The target is Dde_2170, a UPF0235 family protein from Oleidesulfovibrio alaskensis. Its binding site lies across several strands and their adjoining loops, and the binder is a helical miniprotein of 93 residues. All structures and binding effects described here are computed, not measured.

The target sequence is MNDKEYLCPAAQGLWRLKVWAQPGAKHSGIAGLYDGRVRIRLSAPAVDNKANKELIRFVAQLCGVKQNRVRLESGVSSRKKVLLIERDTMPVLDVPETGHQEQPNIAEGDEFHGNARP

The starting binder is DKAEKEIEELAKKAMKSKDSQEAFEYLLEVRFKRFKLLIGSSDKEFKLELLKDDYEFLKRFLKRYPDLDKEDKENIEENLKSLKKQIKELEAQ

Folding the sequences together gives this model.
Amino acid sequence: MNDKEYLCPAAQGLWRLKVWAQPGAKHSGIAGLYDGRVRIRLSAPAVDNKANKELIRFVAQLCGVKQNRVRLESGVSSRKKVLLIERDTMPVLDVPETGHQEQPNIAEGDEFHGNARP
Amino acid sequence: DKAEKEIEELAKKAMKSKDSQEAFEYLLEVRFKRFKLLIGSSDKEFKLELLKDDYEFLKRFLKRYPDLDKEDKENIEENLKSLKKQIKELEAQ
């Protein structure tokens, strides 16, 4: 089985994805691994739940599922996020295993306010 | 004979689990199934019922499993705060 630390089963047809979110990027994209989480750049500011909405949209696109099959489980106000993904089979994420030496950039401030609704 | 009955049965399994790890898996399933009902409804009173049931479920879960993993405990505590806010906002219309 190809279980990564950042992606594991939660229940039948339900998957947990651990993310380190980086808002304020030009384009949303996978930026490698950090602290056992998938680093994801988000083309949205860290205000008014915009970054959380973009994260849900981007992860749904990566996994090939509708947005209503992705839920932000934890980390509404944190860069450390966990998402639940409903999918019959394990999502396939093409995450570069080559480590980036650079630290995630958190210089956009320490607050991250994405008031996501269920 | 609805999704609500299925959710109730899963919630019972969560509270009857032999350890907190097994219980947490049921918790995630319960919460996701409630989430699906919530986003599929436009009925304010039904949405309030779902949110309040979820809130009470999480409170009972924390009390039932005091040895829960730190990360999972923090997850639940964050969700309790979010649910309370959502309930207040929906009640205010």

The site includes the target's nonpolar Ala10, Ala11, Leu14 and Leu84, its charged Arg16, Arg69, Arg71, Glu73 and Glu86, and the stretch from Ser74 to Val76. The binder meets it with helices 2 and 4. Changed residues always belong to the binder, and the residues they touch to the target. Each variant is built on and compared with the baseline, the best design so far.

The first variant changes glutamate 29 to aspartate and glutamate 89 to glutamine. Glu29, in helix 2, rests against Ala11, while Glu89, in helix 4, has no lasting contact. Predicted binding is diminished, and no reliable complex emerges. Aspartate keeps the charge on a shorter chain, which may suit the nonpolar alanine poorly.

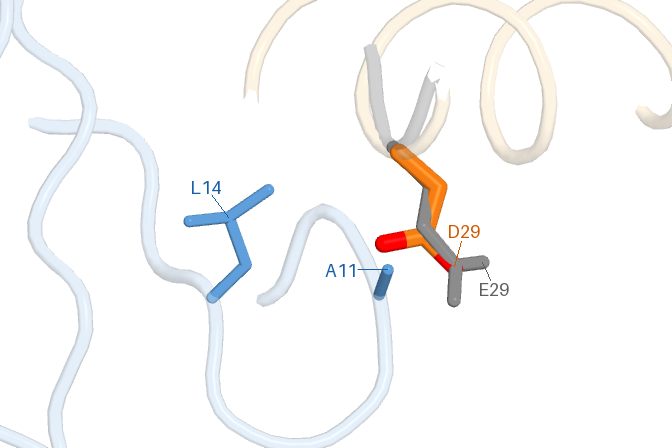
Glutamate 29 to aspartate is overlaid on the baseline pose near Ala11 and Leu14, with the old side chain gray, the new one orange and target residues blue. Throughout, dashed lines are the polar contacts of just the one model drawn; the text counts only contacts that most of the models share.

The next changes are phenylalanine 32 to isoleucine, leucine 38 to aspartate, glutamate 71 to alanine and glutamate 78 to leucine. In helix 2, Phe32 lies against Leu14, Arg69, Arg71, Leu84 and Glu86, and Leu38 makes no regular contact. In helix 4, Glu71 forms salt bridges with Lys18 and Arg37, and Glu78 touches Ser74 and hydrogen-bonds to the backbone of Gly75 and Val76. Predicted affinity falls, and the binder's placement becomes uncertain. Losing either the broad ring or the carboxylates could be responsible.

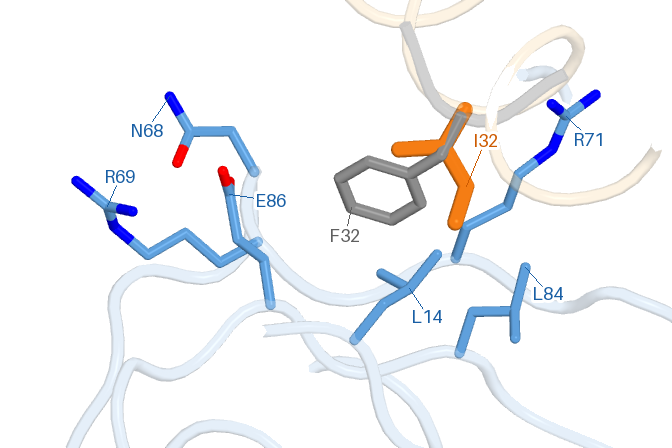
Phenylalanine 32 to isoleucine is overlaid on the baseline pose among Leu14, Arg69, Arg71, Leu84 and Glu86.

Glutamate 25 to leucine is paired with asparagine 79 to aspartate. Glu25, in helix 2, grazes Ala10, and Asn79, in helix 4, hydrogen-bonds to the backbone of Glu73. Assuming the binder acquires both, the complex is expected to be less stable. No pose is well defined, but aspartate cannot donate a hydrogen bond as the amide can, and it would bring negative charge near Glu73.

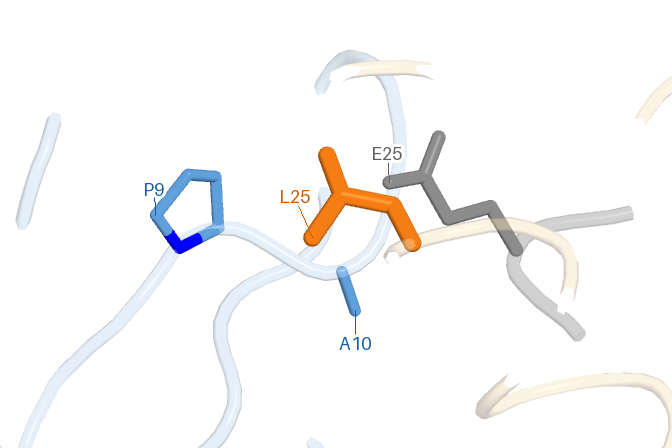
Glutamate 25 to leucine is shown beside Pro9 and Ala10.

Another variant combines arginine 31 to glutamate with phenylalanine 32 to valine. Arg31 has a backbone hydrogen bond with Arg71, whose like charge lies close, and a salt bridge to Glu73; Phe32 covers the patch around Leu14 and Leu84. This variant is a weaker predicted binder than the baseline and finds no dependable pose. Any relief of repulsion from Arg71 may be outweighed by the lost salt bridge or the smaller side chain at 32.

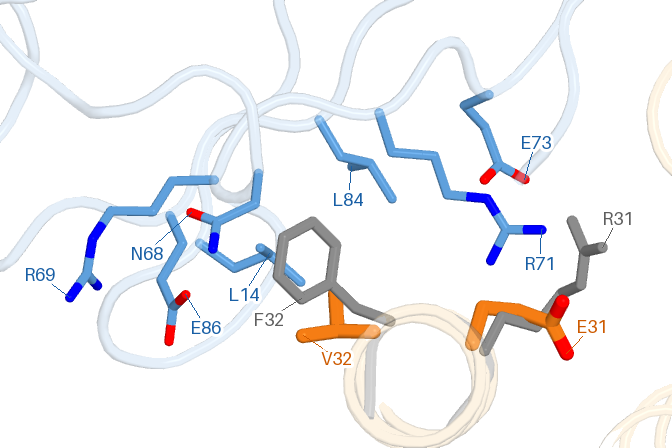
Phenylalanine 32 to valine and arginine 31 to glutamate are overlaid on the baseline pose near Leu14, Arg71, Glu73 and Leu84.

Here aspartate 54 to methionine and glutamate 71 to alanine are examined. Asp54, in helix 3, does not engage the target, whereas Glu71 pairs with Lys18 and Arg37. Computed binding is diminished, with no convincing arrangement of the two chains. Alanine cannot form those salt bridges, the more direct explanation, although the change at 54 may contribute.

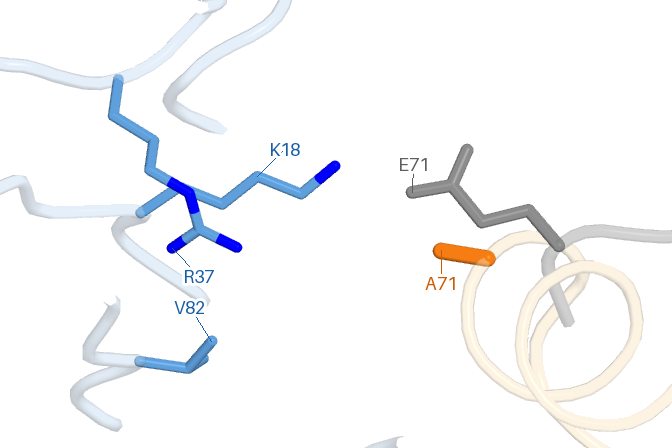
Glutamate 71 to alanine is shown with Lys18, Arg37 and Val82.

Leucine 28 to aspartate comes with phenylalanine 35 to tryptophan, glutamate 78 to tyrosine and glutamine 86 to glutamate. In helix 2, Leu28 touches Arg16, Glu73 and Leu84, and Phe35 leans on Arg71. Glu78 holds the Gly75 loop, and the binder's Gln86 has no regular partner. With these changes, modelled affinity falls and the pose is unresolved. A carboxylate between Leu84 and Glu73 is plausibly costly, as are the bulkier rings.

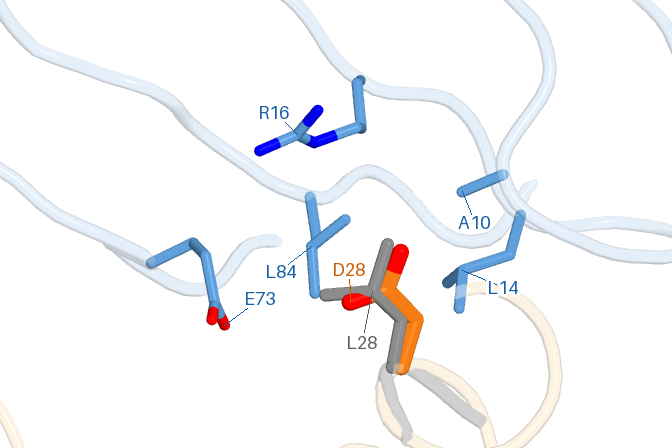
Leucine 28 to aspartate is overlaid on the baseline pose near Arg16, Glu73 and Leu84.

Phenylalanine 61 to valine, in helix 3, is joined by glutamine 86 to lysine, in helix 4. Neither original residue keeps contact with the target. The resulting complex is predicted to be less stable and cannot be placed with confidence. Interface contacts do not explain this; the smaller residue at 61 might loosen the binder's own fold.

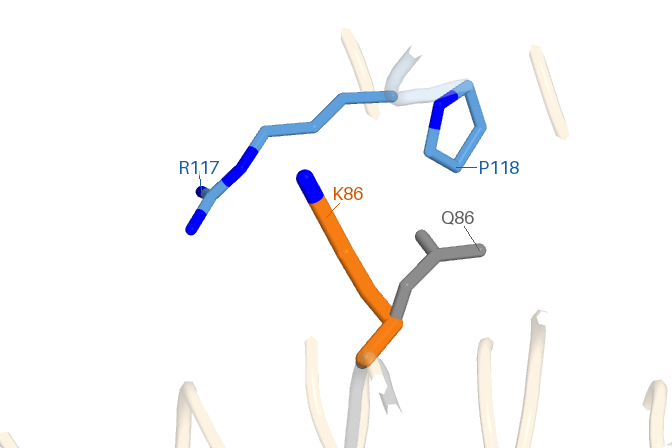
Glutamine 86 to lysine is overlaid on the baseline pose with Arg117 and Pro118.

The following variant takes leucine 28 to methionine and phenylalanine 32 to tyrosine, both residues that rest on Leu84. It is computed to be a weaker binder than the baseline, and its docking is uncertain. The changes are conservative, so this patch may have little tolerance for a longer chain or an added hydroxyl.

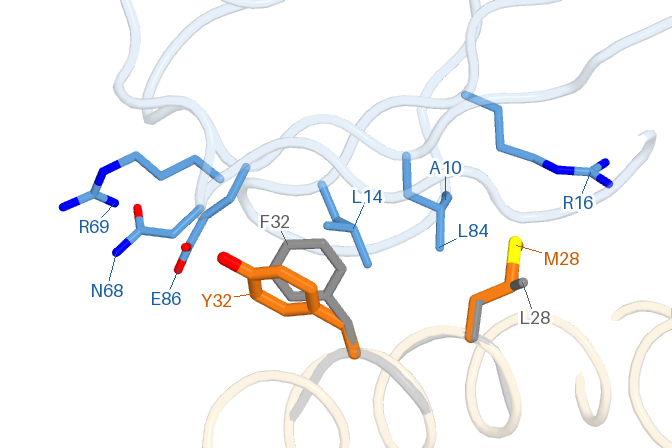
Phenylalanine 32 to tyrosine and leucine 28 to methionine are overlaid on the baseline pose near Leu14, Arg16, Leu84 and Glu86.

Here phenylalanine 24 to tyrosine, glutamate 25 to glutamine, tyrosine 26 to phenylalanine and glutamate 29 to methionine are examined, all in helix 2. Phe24 brushes Arg16, Glu25 brushes Ala10, Tyr26 has no steady partner, and Glu29 rests on Ala11. Predicted binding is greatly enhanced, and all four changes enter the baseline.

Tyr24 now hydrogen-bonds to Glu73, Gln25 and Met29 lie against Ala11, and Phe26 remains out of contact. The gain comes although Leu28 leaves Arg16 and the binder's Arg31 and Glu71 lose their salt bridges to Glu73 and Arg37, respectively. Removing charge beside a nonpolar surface probably helps, as may the new hydrogen bond, but their shares cannot be separated.

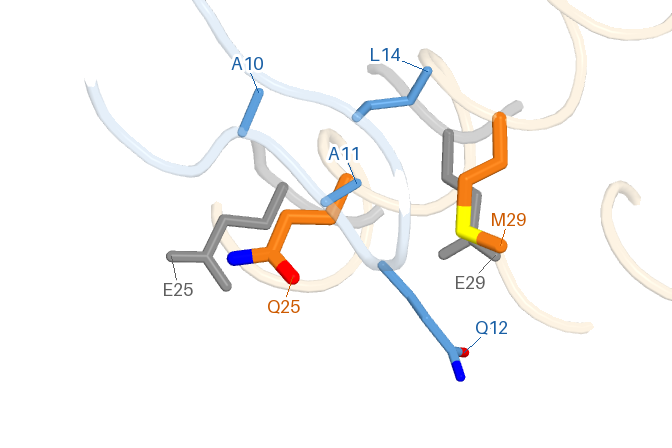
Glutamate 29 to methionine and glutamate 25 to glutamine are shown with Ala10, Ala11, Gln12 and Leu14.

Leucine 28 to methionine is next paired with phenylalanine 35 to leucine. Leu28 now touches Glu73 and Leu84, and Phe35 still lies on Arg71. With this pair, predicted affinity falls sharply, leaving no trustworthy pose. Leucine lacks the flat aromatic face that suits an arginine, and methionine may fit less snugly at 28.

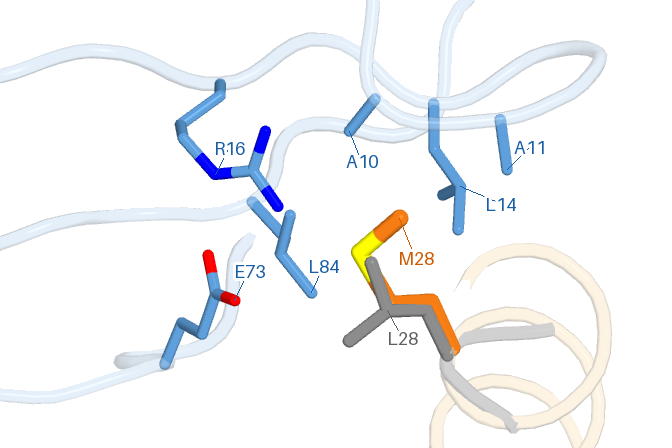
Leucine 28 to methionine is overlaid on the baseline pose near Leu14, Glu73 and Leu84.

Methionine 29 to glutamine and arginine 31 to tyrosine alter the residues that meet Ala11 and Arg71, respectively. Assuming the binder acquires both, the modelled complex will be much less stable. Gln29 still touches Ala11, and Tyr31 keeps the backbone hydrogen bond and packs against Arg71, but the binder's Lys36 and Glu78 lose packing on Glu86 and Val76. A polar amide at 29 may be a poor substitute for methionine, though the contacts hardly explain so large a drop.

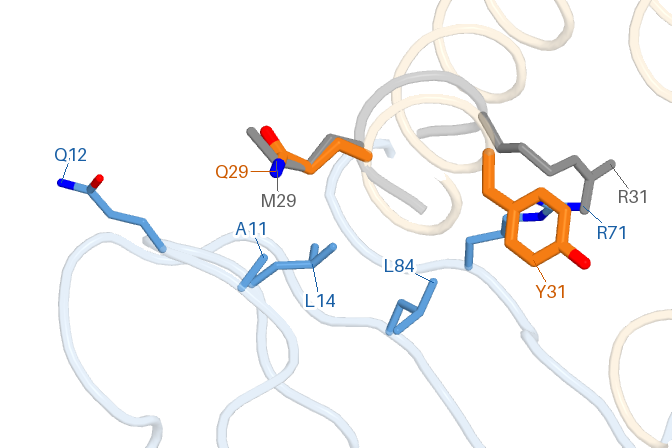
Arginine 31 to tyrosine and methionine 29 to glutamine are shown with Ala11, Leu14, Arg71 and Leu84.

A further variant carries leucine 28 to valine, methionine 29 to valine, arginine 31 to histidine and phenylalanine 35 to leucine. The originals touch Glu73 and Leu84 from position 28, Ala11 from 29, and Arg71 from 31 and 35. It is expected to be a far weaker binder than the baseline, and no clear pose is found. Each side chain becomes shorter and valine favors helices poorly, so reach and helix stability may both suffer.

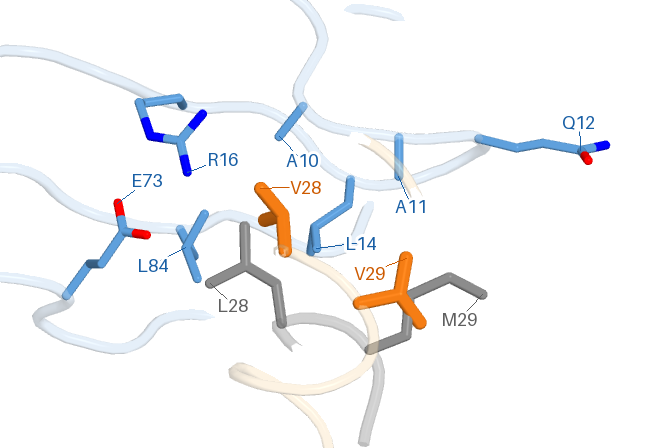
Leucine 28 to valine and methionine 29 to valine are shown with Ala11, Leu14, Glu73 and Leu84.

Here methionine 29 to tyrosine and phenylalanine 32 to tyrosine are examined. Met29 lies on Ala11, and Phe32 now reaches Val70 as well as its earlier partners. Computed binding is greatly diminished, and the binder has no settled position. Two large rings with hydroxyls may crowd the surface around Leu14.

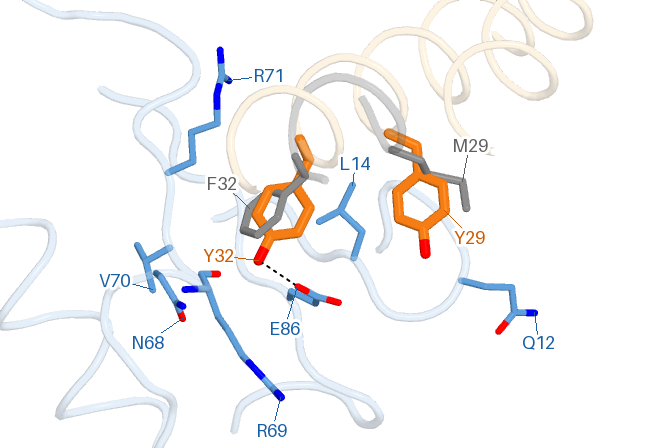
Phenylalanine 32 to tyrosine and methionine 29 to tyrosine are shown with Gln12, Leu14, Arg69, Arg71 and Glu86.

Leucine 28 to lysine accompanies isoleucine 39 to glutamate, glutamate 78 to phenylalanine and asparagine 79 to aspartate. Leu28 touches Glu73 and Leu84, Ile39 in helix 2 touches Asn68, and Glu78 and Asn79 hydrogen-bond to the target backbone. With these changes, predicted affinity falls steeply, and no credible pose remains. Charges replace nonpolar contacts while the backbone partners are altered, and either could account for the loss.

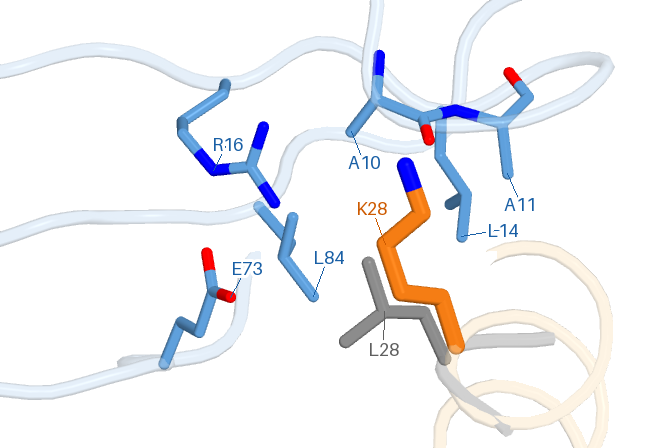
Leucine 28 to lysine is overlaid on the baseline pose near Leu14, Arg16, Glu73 and Leu84.

Methionine 29 to leucine is combined with leucine 83 to valine. Met29 rests on Ala11, and Leu83, in helix 4, has no lasting contact. Assuming the binder acquires both, the complex is predicted to be more stable, and this becomes the baseline. Leu29 reaches Leu14 as well as Ala11, while Val83 stays out of contact. The binder's Leu28 gains Ala10, and its Glu78 shifts its packing from Val76 to Ser74. A better nonpolar fit at 29 is the likely reason, though that change is not tested alone.

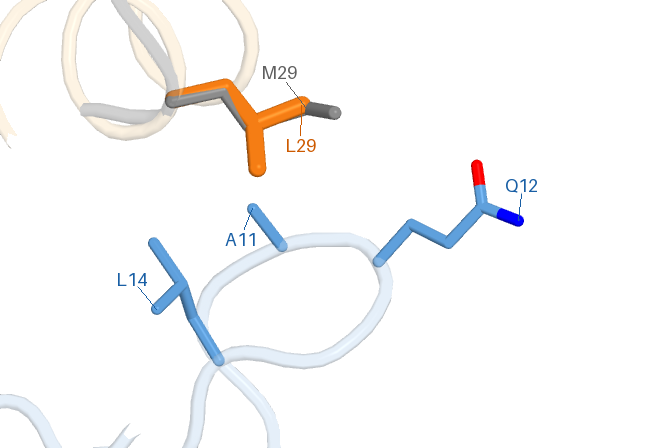
Methionine 29 to leucine is shown with Ala11, Gln12 and Leu14.

Phenylalanine 32 to tyrosine is then paired with glutamate 78 to lysine. Phe32 occupies its patch between Leu14 and Arg71, and Glu78 touches Ser74 and bonds to the backbone of Gly75 and Val76. This variant is a far weaker predicted binder than the baseline, and it docks differently. Tyr32 lies against Ala10, Leu14, Arg16, Glu73 and Leu84 and hydrogen-bonds to Arg16, while Lys78 forms a salt bridge with Asp88. Lysine cannot accept hydrogen bonds as glutamate does, and the new contacts apparently fail to make up for the original arrangement.

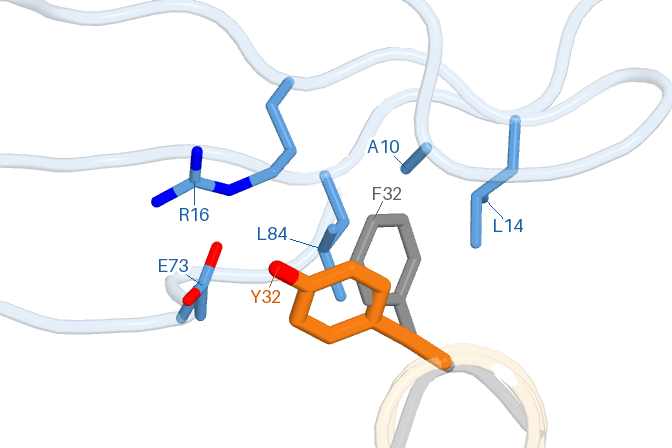
Phenylalanine 32 to tyrosine is shown with the old binder overlaid on the new pose, among Ala10, Leu14, Arg16, Glu73 and Leu84.

Here glutamate 6 to isoleucine and asparagine 75 to valine are examined. Glu6, in helix 1, does not engage the target, and Asn75, in helix 4, only skims Glu73 and Ser74. Modelled binding is enhanced, and both changes are carried forward. Val75 packs against those same residues, whereas Ile6 makes no steady contact. A compact nonpolar group probably fits this strand better than the amide, although an indirect effect of Ile6 remains possible.

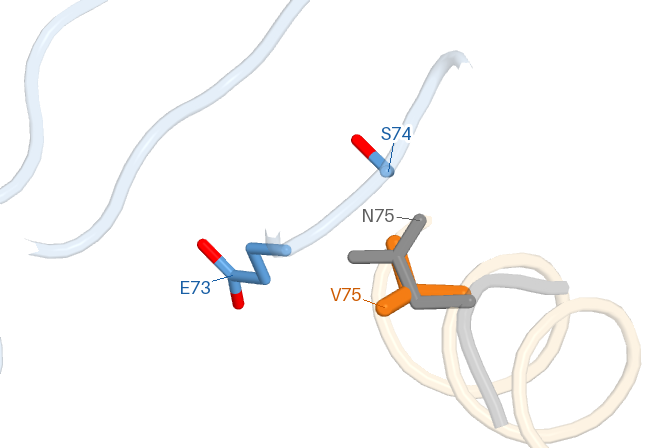
Asparagine 75 to valine is shown with Glu73 and Ser74.

Leucine 28 to glycine comes with isoleucine 39 to leucine. Leu28 now spans Ala10 and Leu84, and Ile39 touches Asn68. With this pair, computed affinity falls markedly, and the pose is no longer reliable. Glycine removes the side chain and tends to loosen a helix, so it is a likelier cause than the mild change at 39.

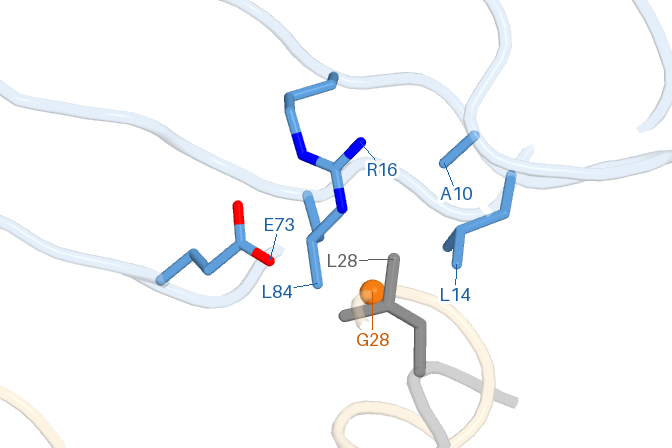
Leucine 28 to glycine is shown with Ala10, Leu14, Glu73 and Leu84.

Glutamine 25 to tyrosine is combined with valine 75 to histidine. Gln25 lies on Ala11, and Val75 on Glu73 and Ser74. Assuming the binder acquires both, the complex is expected to be much less stable. Tyr25 touches Ala11 and Gln12 and hydrogen-bonds to the Gln12 backbone. His75 touches and hydrogen-bonds to Ser74 but leaves Glu73, and the binder's Lys85 gains a hydrogen bond to Asn115. The contacts do not readily explain the loss, though the new polar bonds may not repay the cost of shedding water.

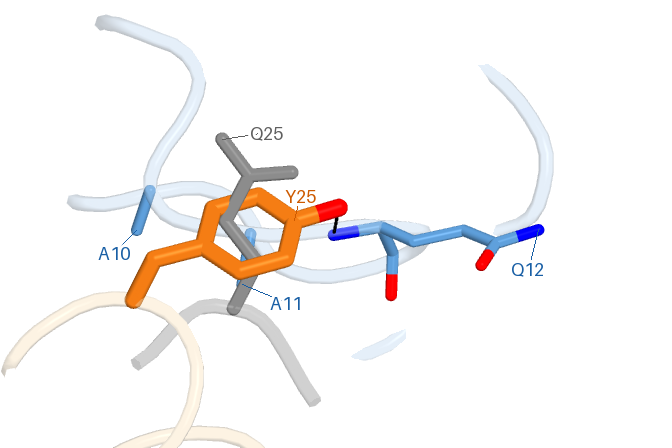
Glutamine 25 to tyrosine is shown with Ala10, Ala11 and Gln12.

The best design overall carries Ile6, Tyr24, Gln25, Phe26, Leu29, Val75 and Val83. It is predicted to bind far better than the starting binder, with a confidently modelled interface.

Its sequence is DKAEKIIEELAKKAMKSKDSQEAYQFLLLVRFKRFKLLIGSSDKEFKLELLKDDYEFLKRFLKRYPDLDKEDKEVIEENLKSVKKQIKELEAQ

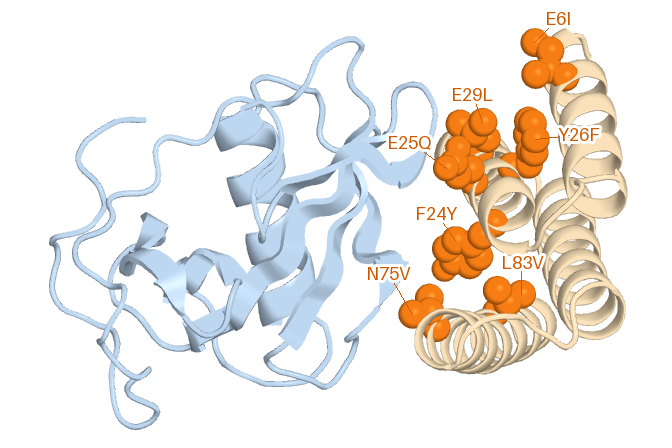
The final complex shows the target in pale blue and the binder in pale orange, with side chains that differ from the start as orange spheres.

For this target, the predictions favor a nonpolar face on the binder's helix 2. Leu28 and Leu29 cover the target's Ala10, Ala11, Leu14 and Leu84, Phe32 fills the patch from Leu14 to Arg71, Phe35 lies on Arg71, and Ile39 meets Asn68. Around them, the favored design has an uncharged Gln25 beside Ala11, Tyr24 hydrogen-bonded to Glu73, Arg31 holding Arg71 through a backbone hydrogen bond, and Lys36 paired with Glu86. On helix 4, the predictions favor compact Val75 against Glu73 and Ser74, with Glu78 and Asn79 bonding to the target backbone.

They disfavor replacing Leu28 or Phe32, even with close relatives, placing short, polar or aromatic residues at 29, and giving up the ring at 35 or the hydrogen-bonding groups at 78 and 79. Because every variant carries several changes, these preferences are inferred from combinations, and they are best supported where, as at 28 and 32, a position gives the same result in different company.